Biochemist: The binder covers a helix of an RNA-binding protein from the Terrabacteria group, along with neighbouring loops and strands. The target, possibly a single domain, reads: MIKLEIDTPYITLQQALKLSGIIGSGGSAKAILQQNLVLVNDIPEQRRGRKLIPGDQVIVFDETLLIEKSNHEH

The starting antibody Fv is: VH: QVQLQESGPGLVKPSETLSLTCTVSGGSISSYQWSWIRQPPGKGLEWIGYITVAGKTDYNPSLKSRVTISVDTAKNQFSLNLNSVTAADTAVYYCARINLRFSDDGGAELVFGVWGQGTPVTVSS VL: DIVMTQSPLSLPVTPGEPASMSCRSSQSLLDGDGYINFDWYLQKPGQSPQLLIYLASNRASGVSDRFSGSGSGTNFTLKISRVEAEDVGVYYCMQGVQAPYTFGPGTKVDIK

Structural biologist: Every structure and outcome here reflects a computed view of the interface, not a laboratory measurement. H: and L: mark the binder's heavy and light chains, and unprefixed residues belong to the target. Numbering runs sequentially along each chain.

Biochemist: The baseline is our best design at any point, initially this one. Where does H:A54F stand relative to it?

Structural biologist: Far ahead in predicted binding. In CDR-H2, alanine only grazes I2, S20 and E63. Phenylalanine rests against them and reaches I22 and L65, probably filling a largely hydrophobic patch. Nearby, H:V53 gains a backbone hydrogen bond with S20, H:Q33 settles against S20, and H:S31 bonds to the K3 backbone. This becomes the baseline.

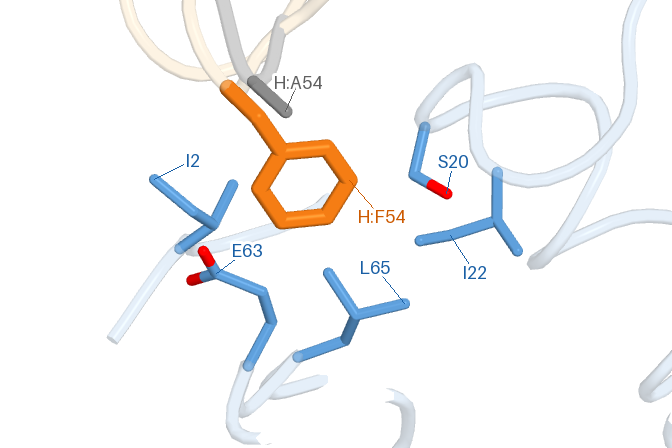
H:A54F is shown with the old side chain gray, the new one orange, and target residues I2, S20, I22, E63 and L65 blue. Throughout, dashed lines are the polar contacts of just the one model drawn; some don't hold up in repeat predictions, and the text doesn't count them.

Biochemist: True or false: H:R101K binds less tightly than the baseline.

Structural biologist: False; predicted binding is roughly equal. Neither positively charged side chain makes a lasting target contact from this CDR-H3 position, so arginine stays.

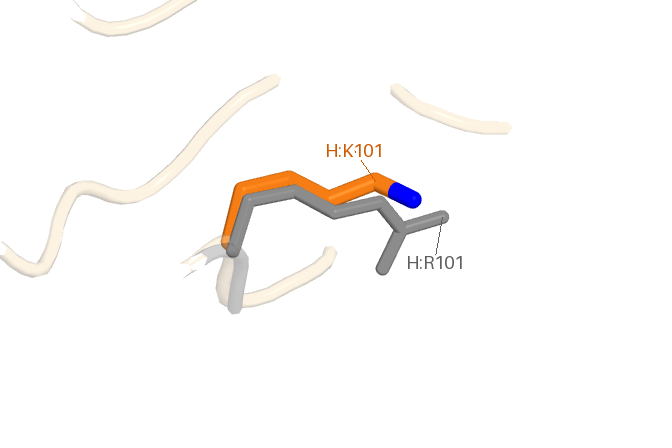
H:R101K is shown with no target residue close enough to draw.

Biochemist: What consequence does H:L100Q have?

Structural biologist: Modelled binding becomes weaker. This CDR-H3 leucine lies against Q15 and L19 on the helix. Glutamine keeps those contacts and hydrogen-bonds to the Q15 backbone, while L:D33 gains a salt bridge with K18. Those gains may not repay the cost of stripping water from an amide beside L19.

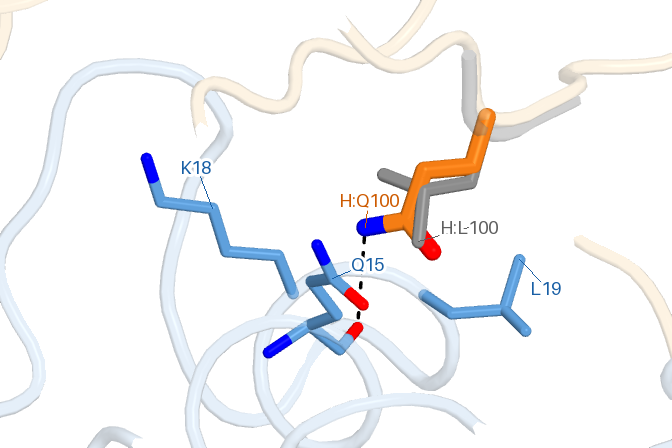
H:L100Q appears beside Q15, K18 and L19.

Biochemist: How would you describe the impact of H:S28T?

Structural biologist: Negligible, the prediction suggests. Serine in CDR-H1 has no stable partner on the target, whereas threonine hydrogen-bonds to E5. That bond may merely replace one with water, and the substitution is not kept.

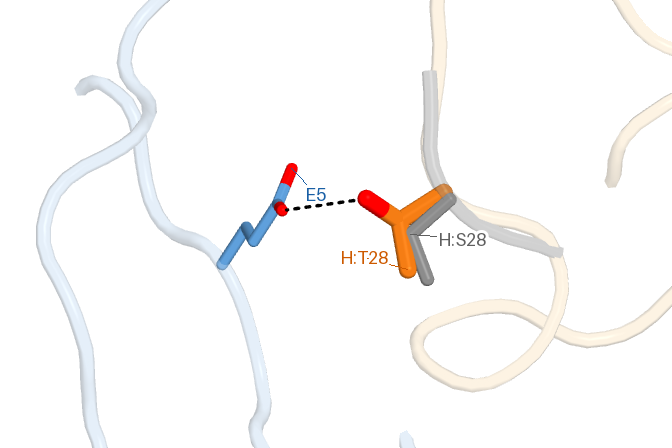
H:S28T is drawn with E5.

Biochemist: Does H:S31H make the binder stick better?

Structural biologist: No, predicted binding is worse. This CDR-H1 serine touches E5 and hydrogen-bonds to the backbone of K3, on a strand. Histidine leans on both but bonds to E5 instead, which suggests the backbone bond is the more valuable.

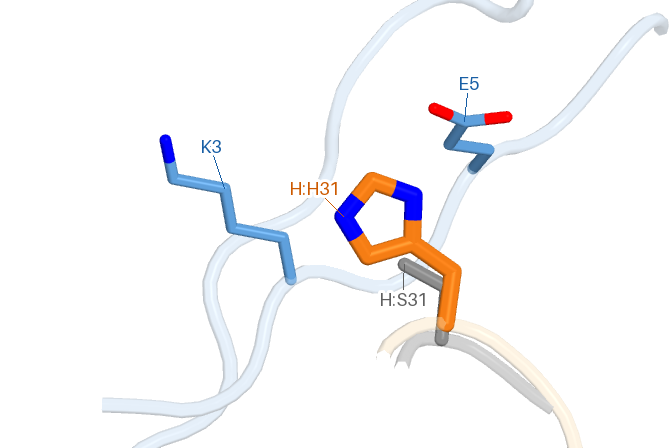
H:S31H sits alongside K3 and E5.

Biochemist: Would H:T52R give a stronger or weaker binder?

Structural biologist: Weaker, as modelled. Threonine in CDR-H2 sits against G21, just past the helix. Arginine adds a hydrogen bond to that backbone, and H:F54 now meets G21, but H:F54 loses L65 and H:Q33 loses S20. The bulkier residue seems to disturb its neighbours' fit.

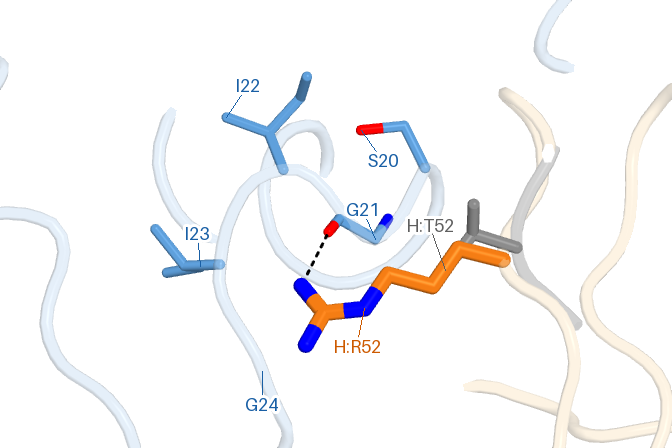
H:T52R is shown with S20, G21, I22, I23 and G24.

Biochemist: Where does H:T52S/H:F54L stand against the baseline, which still carries only H:A54F?

Structural biologist: Behind it, by prediction. Serine only skims S20 and G21, while leucine keeps I2, I22 and E63 but gives up S20 and L65. S20 also loses its H:Q33 contact and its backbone bond with H:V53. The smaller pair probably underfills the site, though I cannot separate their effects.

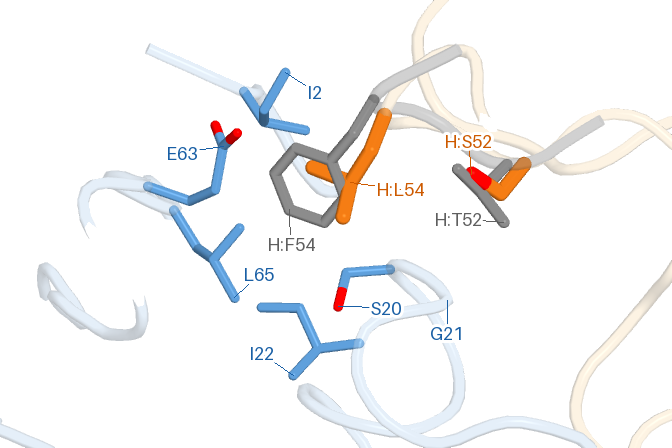
H:T52S/H:F54L appears with I2, S20, G21, I22, E63 and L65.

Biochemist: True or false: H:F54N/L:G32Y binds less tightly than the baseline.

Structural biologist: True, it is predicted to bind far less tightly. The variant cannot be placed reliably on the target, so its contacts are unknown. Asparagine is a poor chemical match for the phenylalanine's hydrophobic patch, and tyrosine might crowd the spot where the CDR-L1 glycine bonds to G26, backbone to backbone. Either or both could be responsible.

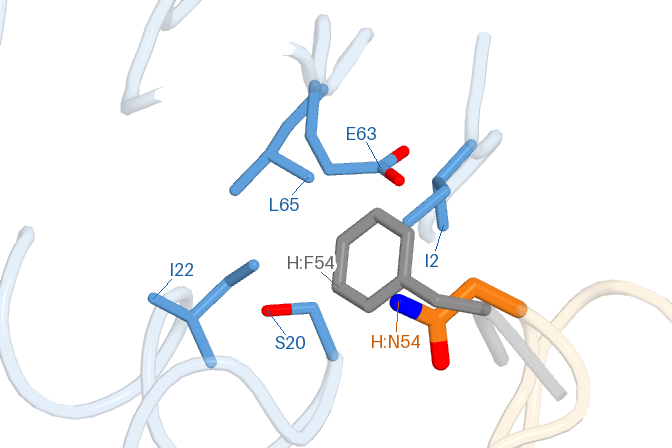
H:F54N is drawn with I2, S20, I22, E63 and L65.

Biochemist: What does L:Y101G do to binding?

Structural biologist: It is expected to weaken it. The CDR-L3 tyrosine rests on S25, and glycine offers no lasting contact. Although L:D33 gains contact with S28, H:F102 loses I11, H:A108 loses Q15 and H:L110 loses K18. The ring may therefore help support CDR-H3.

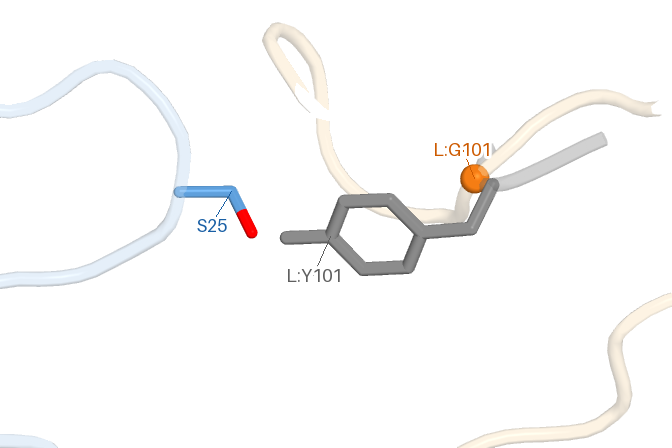
L:Y101G is shown near S25.

Biochemist: How would you describe the impact of H:S31H/H:G106N?

Structural biologist: Negative, going by the prediction. Histidine again trades the K3 backbone bond for one to E5. In CDR-H3, glycine and asparagine alike only brush Q15. Since H:S31H is unfavourable alone, it could account for the result.

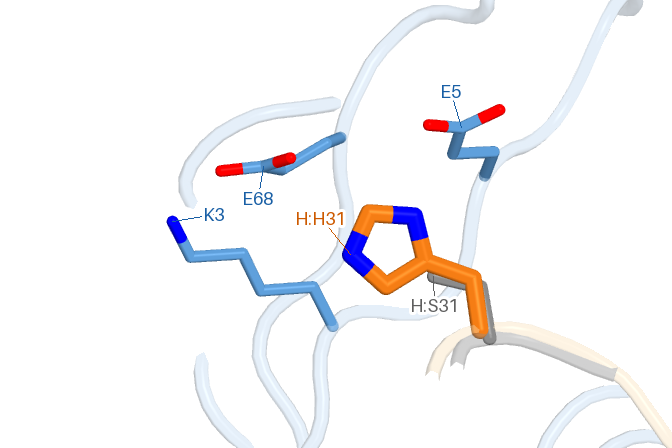
H:S31H appears with K3, E5 and E68.

Biochemist: Does H:S31R improve binding?

Structural biologist: No, computed binding worsens. Arginine forms salt bridges with E5 and E68, and L:N37 gains a bond to the G26 backbone. However, arginine brings positive charge close to K3 and, like histidine, forfeits serine's backbone bond. That shared loss is a plausible cause.

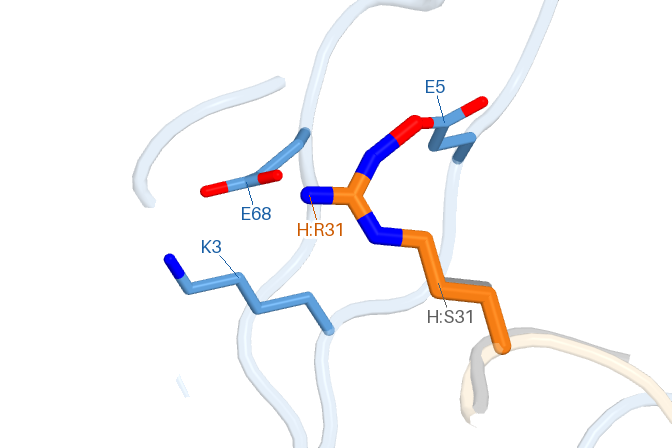
H:S31R is drawn among K3, E5 and E68.

Biochemist: Would you call H:F54L/L:V97Y stronger or weaker?

Structural biologist: Weaker, in the prediction. Leucine retains only I2 and E63, and S20 again loses its H:Q33 contact and H:V53 bond. In CDR-L3, valine grazes S25 and G26, and tyrosine just G26. S25 gains hydrogen bonds with H:L110 and L:N37 but parts from L:Y101. I suspect the lost phenylalanine, though no variant isolates H:F54L.

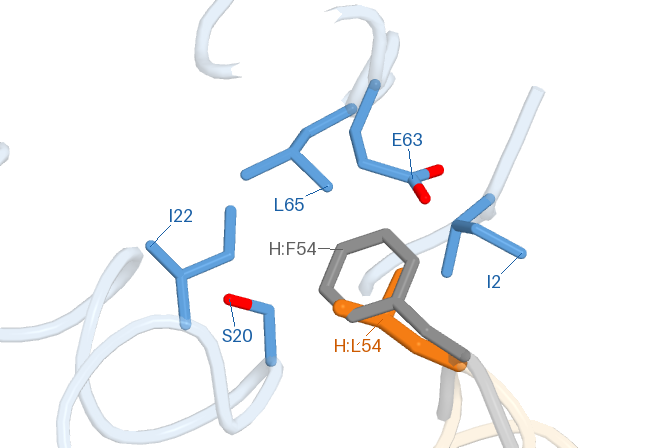
H:F54L is shown with I2, S20, I22, E63 and L65.

Biochemist: Where does L:D31T stand relative to the baseline?

Structural biologist: Level with it, as computed. The CDR-L1 aspartate forms a salt bridge with K18 and lies against G26, whereas threonine only skims G26. S25 loses L:Y101 but gains hydrogen bonds with H:L110 and L:N37, which may compensate. Aspartate stays, although its salt bridge looks dispensable.

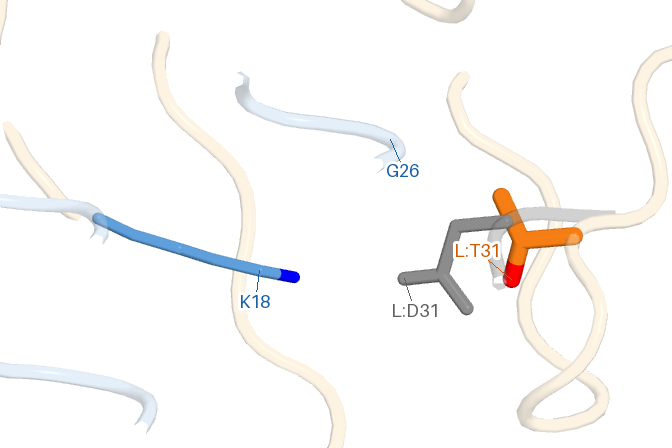
L:D31T appears beside K18 and G26.

Biochemist: True or false: L:G32S/L:N37L binds less tightly than the baseline.

Structural biologist: False; it is predicted to bind more tightly. In CDR-L1, glycine's backbone bond with G26 gives way to a bond from serine to the G27 backbone, in the same glycine-rich loop. Leucine, like asparagine before it, makes only glancing contact with S25 and G26. These contacts do not clearly explain the gain or assign it to either substitution. Both join the baseline.

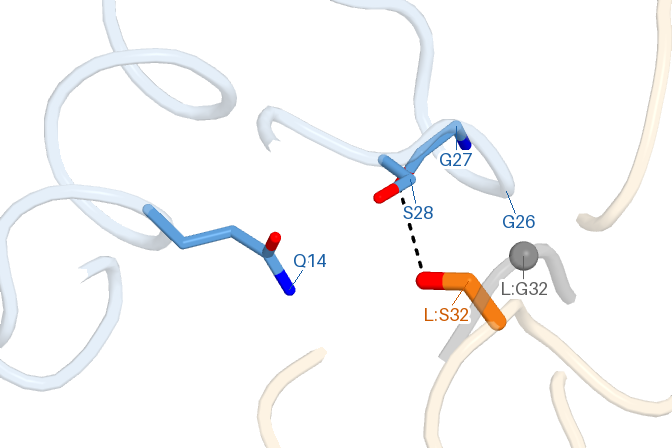
L:G32S is drawn with Q14, G26, G27 and S28.

Biochemist: What consequence does H:F102D have?

Structural biologist: Predicted binding becomes weaker. This CDR-H3 phenylalanine covers T8, I11 and Q15, while aspartate just hydrogen-bonds to Q15. H:L100 also loses L19, and H:Y32 loses its hold on E5. A charge probably suits this partly nonpolar surface poorly, so it is not kept.

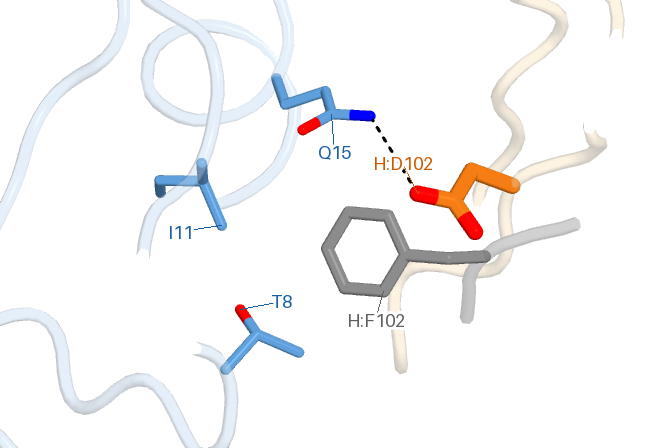
H:F102D is shown with T8, I11 and Q15.

Biochemist: And the impact of H:L110S/L:V97R?

Structural biologist: Strongly negative, as modelled. The CDR-H3 leucine presses against K18 and S25, which serine scarcely reaches. Arginine lacks the backbone bond that L:V97 makes with G26 in this baseline. The H:V53 bond to S20 and the L:D31 contact with G26 also disappear. The interface seems to loosen broadly, with neither substitution tested alone.

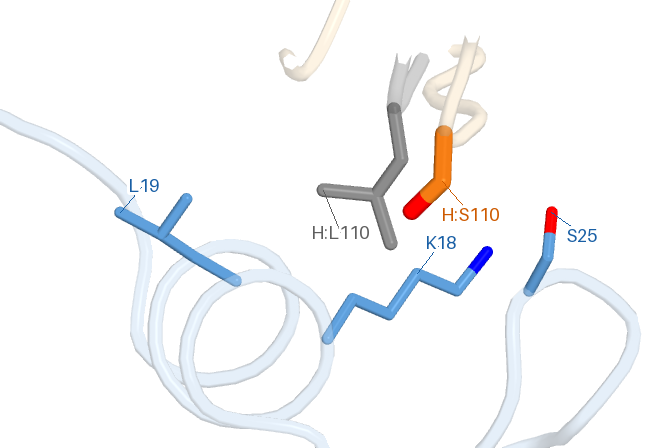
H:L110S appears with K18, L19 and S25.

Biochemist: Does H:F102I make the binder stick better?

Structural biologist: Yes, predicted binding improves. Isoleucine keeps Q15 but gives up the ring's contacts with T8 and I11. The backbones of H:A108 and H:L110 gain hydrogen bonds to K18 and S25 respectively, while L:G96 and L:Y101 let go of S25. A smaller residue that stays nonpolar, unlike aspartate, may let CDR-H3 settle better. It is carried forward.

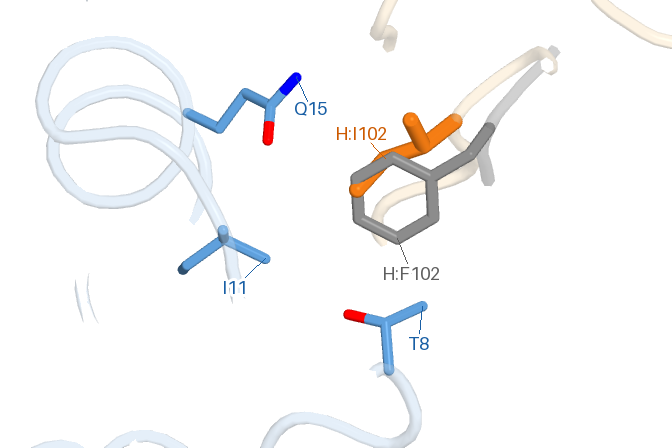
H:F102I is drawn with T8, I11 and Q15.

Biochemist: Which design is best overall?

Structural biologist: The one carrying H:A54F/H:F102I/L:G32S/L:N37L. It is predicted to bind far better than the start, with a confidently modelled interface. Its sequence is: VH: QVQLQESGPGLVKPSETLSLTCTVSGGSISSYQWSWIRQPPGKGLEWIGYITVFGKTDYNPSLKSRVTISVDTAKNQFSLNLNSVTAADTAVYYCARINLRISDDGGAELVFGVWGQGTPVTVSS VL: DIVMTQSPLSLPVTPGEPASMSCRSSQSLLDSDGYILFDWYLQKPGQSPQLLIYLASNRASGVSDRFSGSGSGTNFTLKISRVEAEDVGVYYCMQGVQAPYTFGPGTKVDIK

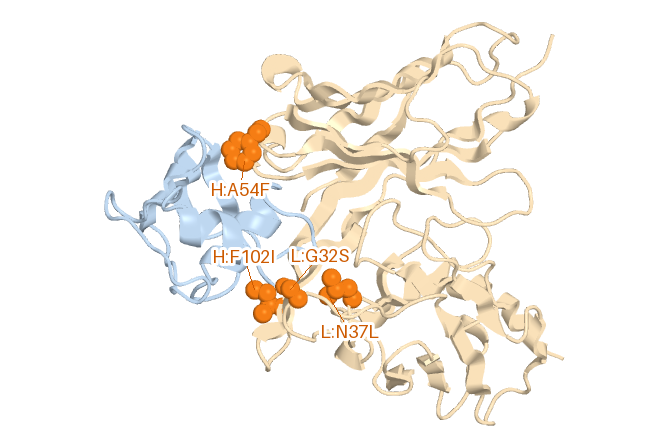
The whole final complex shows the target in pale blue, the binder in pale orange, and side chains that differ from the start as orange spheres.

Biochemist: So what does this target want from a binder?

Structural biologist: The predictions most clearly favour a large aromatic side chain, H:F54, against I2, I22 and L65. Beside it they favour the modestly sized H:T52, with H:V53 and H:Q33 bonding to backbone at the helix's end. On the strand, they prefer the small, polar H:S31, bonded to the K3 backbone.

In CDR-H3 they favour aliphatic residues: H:L100 over Q15 and L19, H:I102 at Q15, and probably H:L110 against K18 and S25. Around the glycine-rich loop, they favour L:S32 and L:L37 as a pair, and keeping the ring of L:Y101.

They argue against bulky replacements for H:S31 or H:T52, polar or charged residues at the hydrophobic positions, and probably shrinking H:F54. An added hydrogen bond or salt bridge often brings no predicted gain here, so close nonpolar fit and bonds to the target's backbone, preserved together, look like the better guide.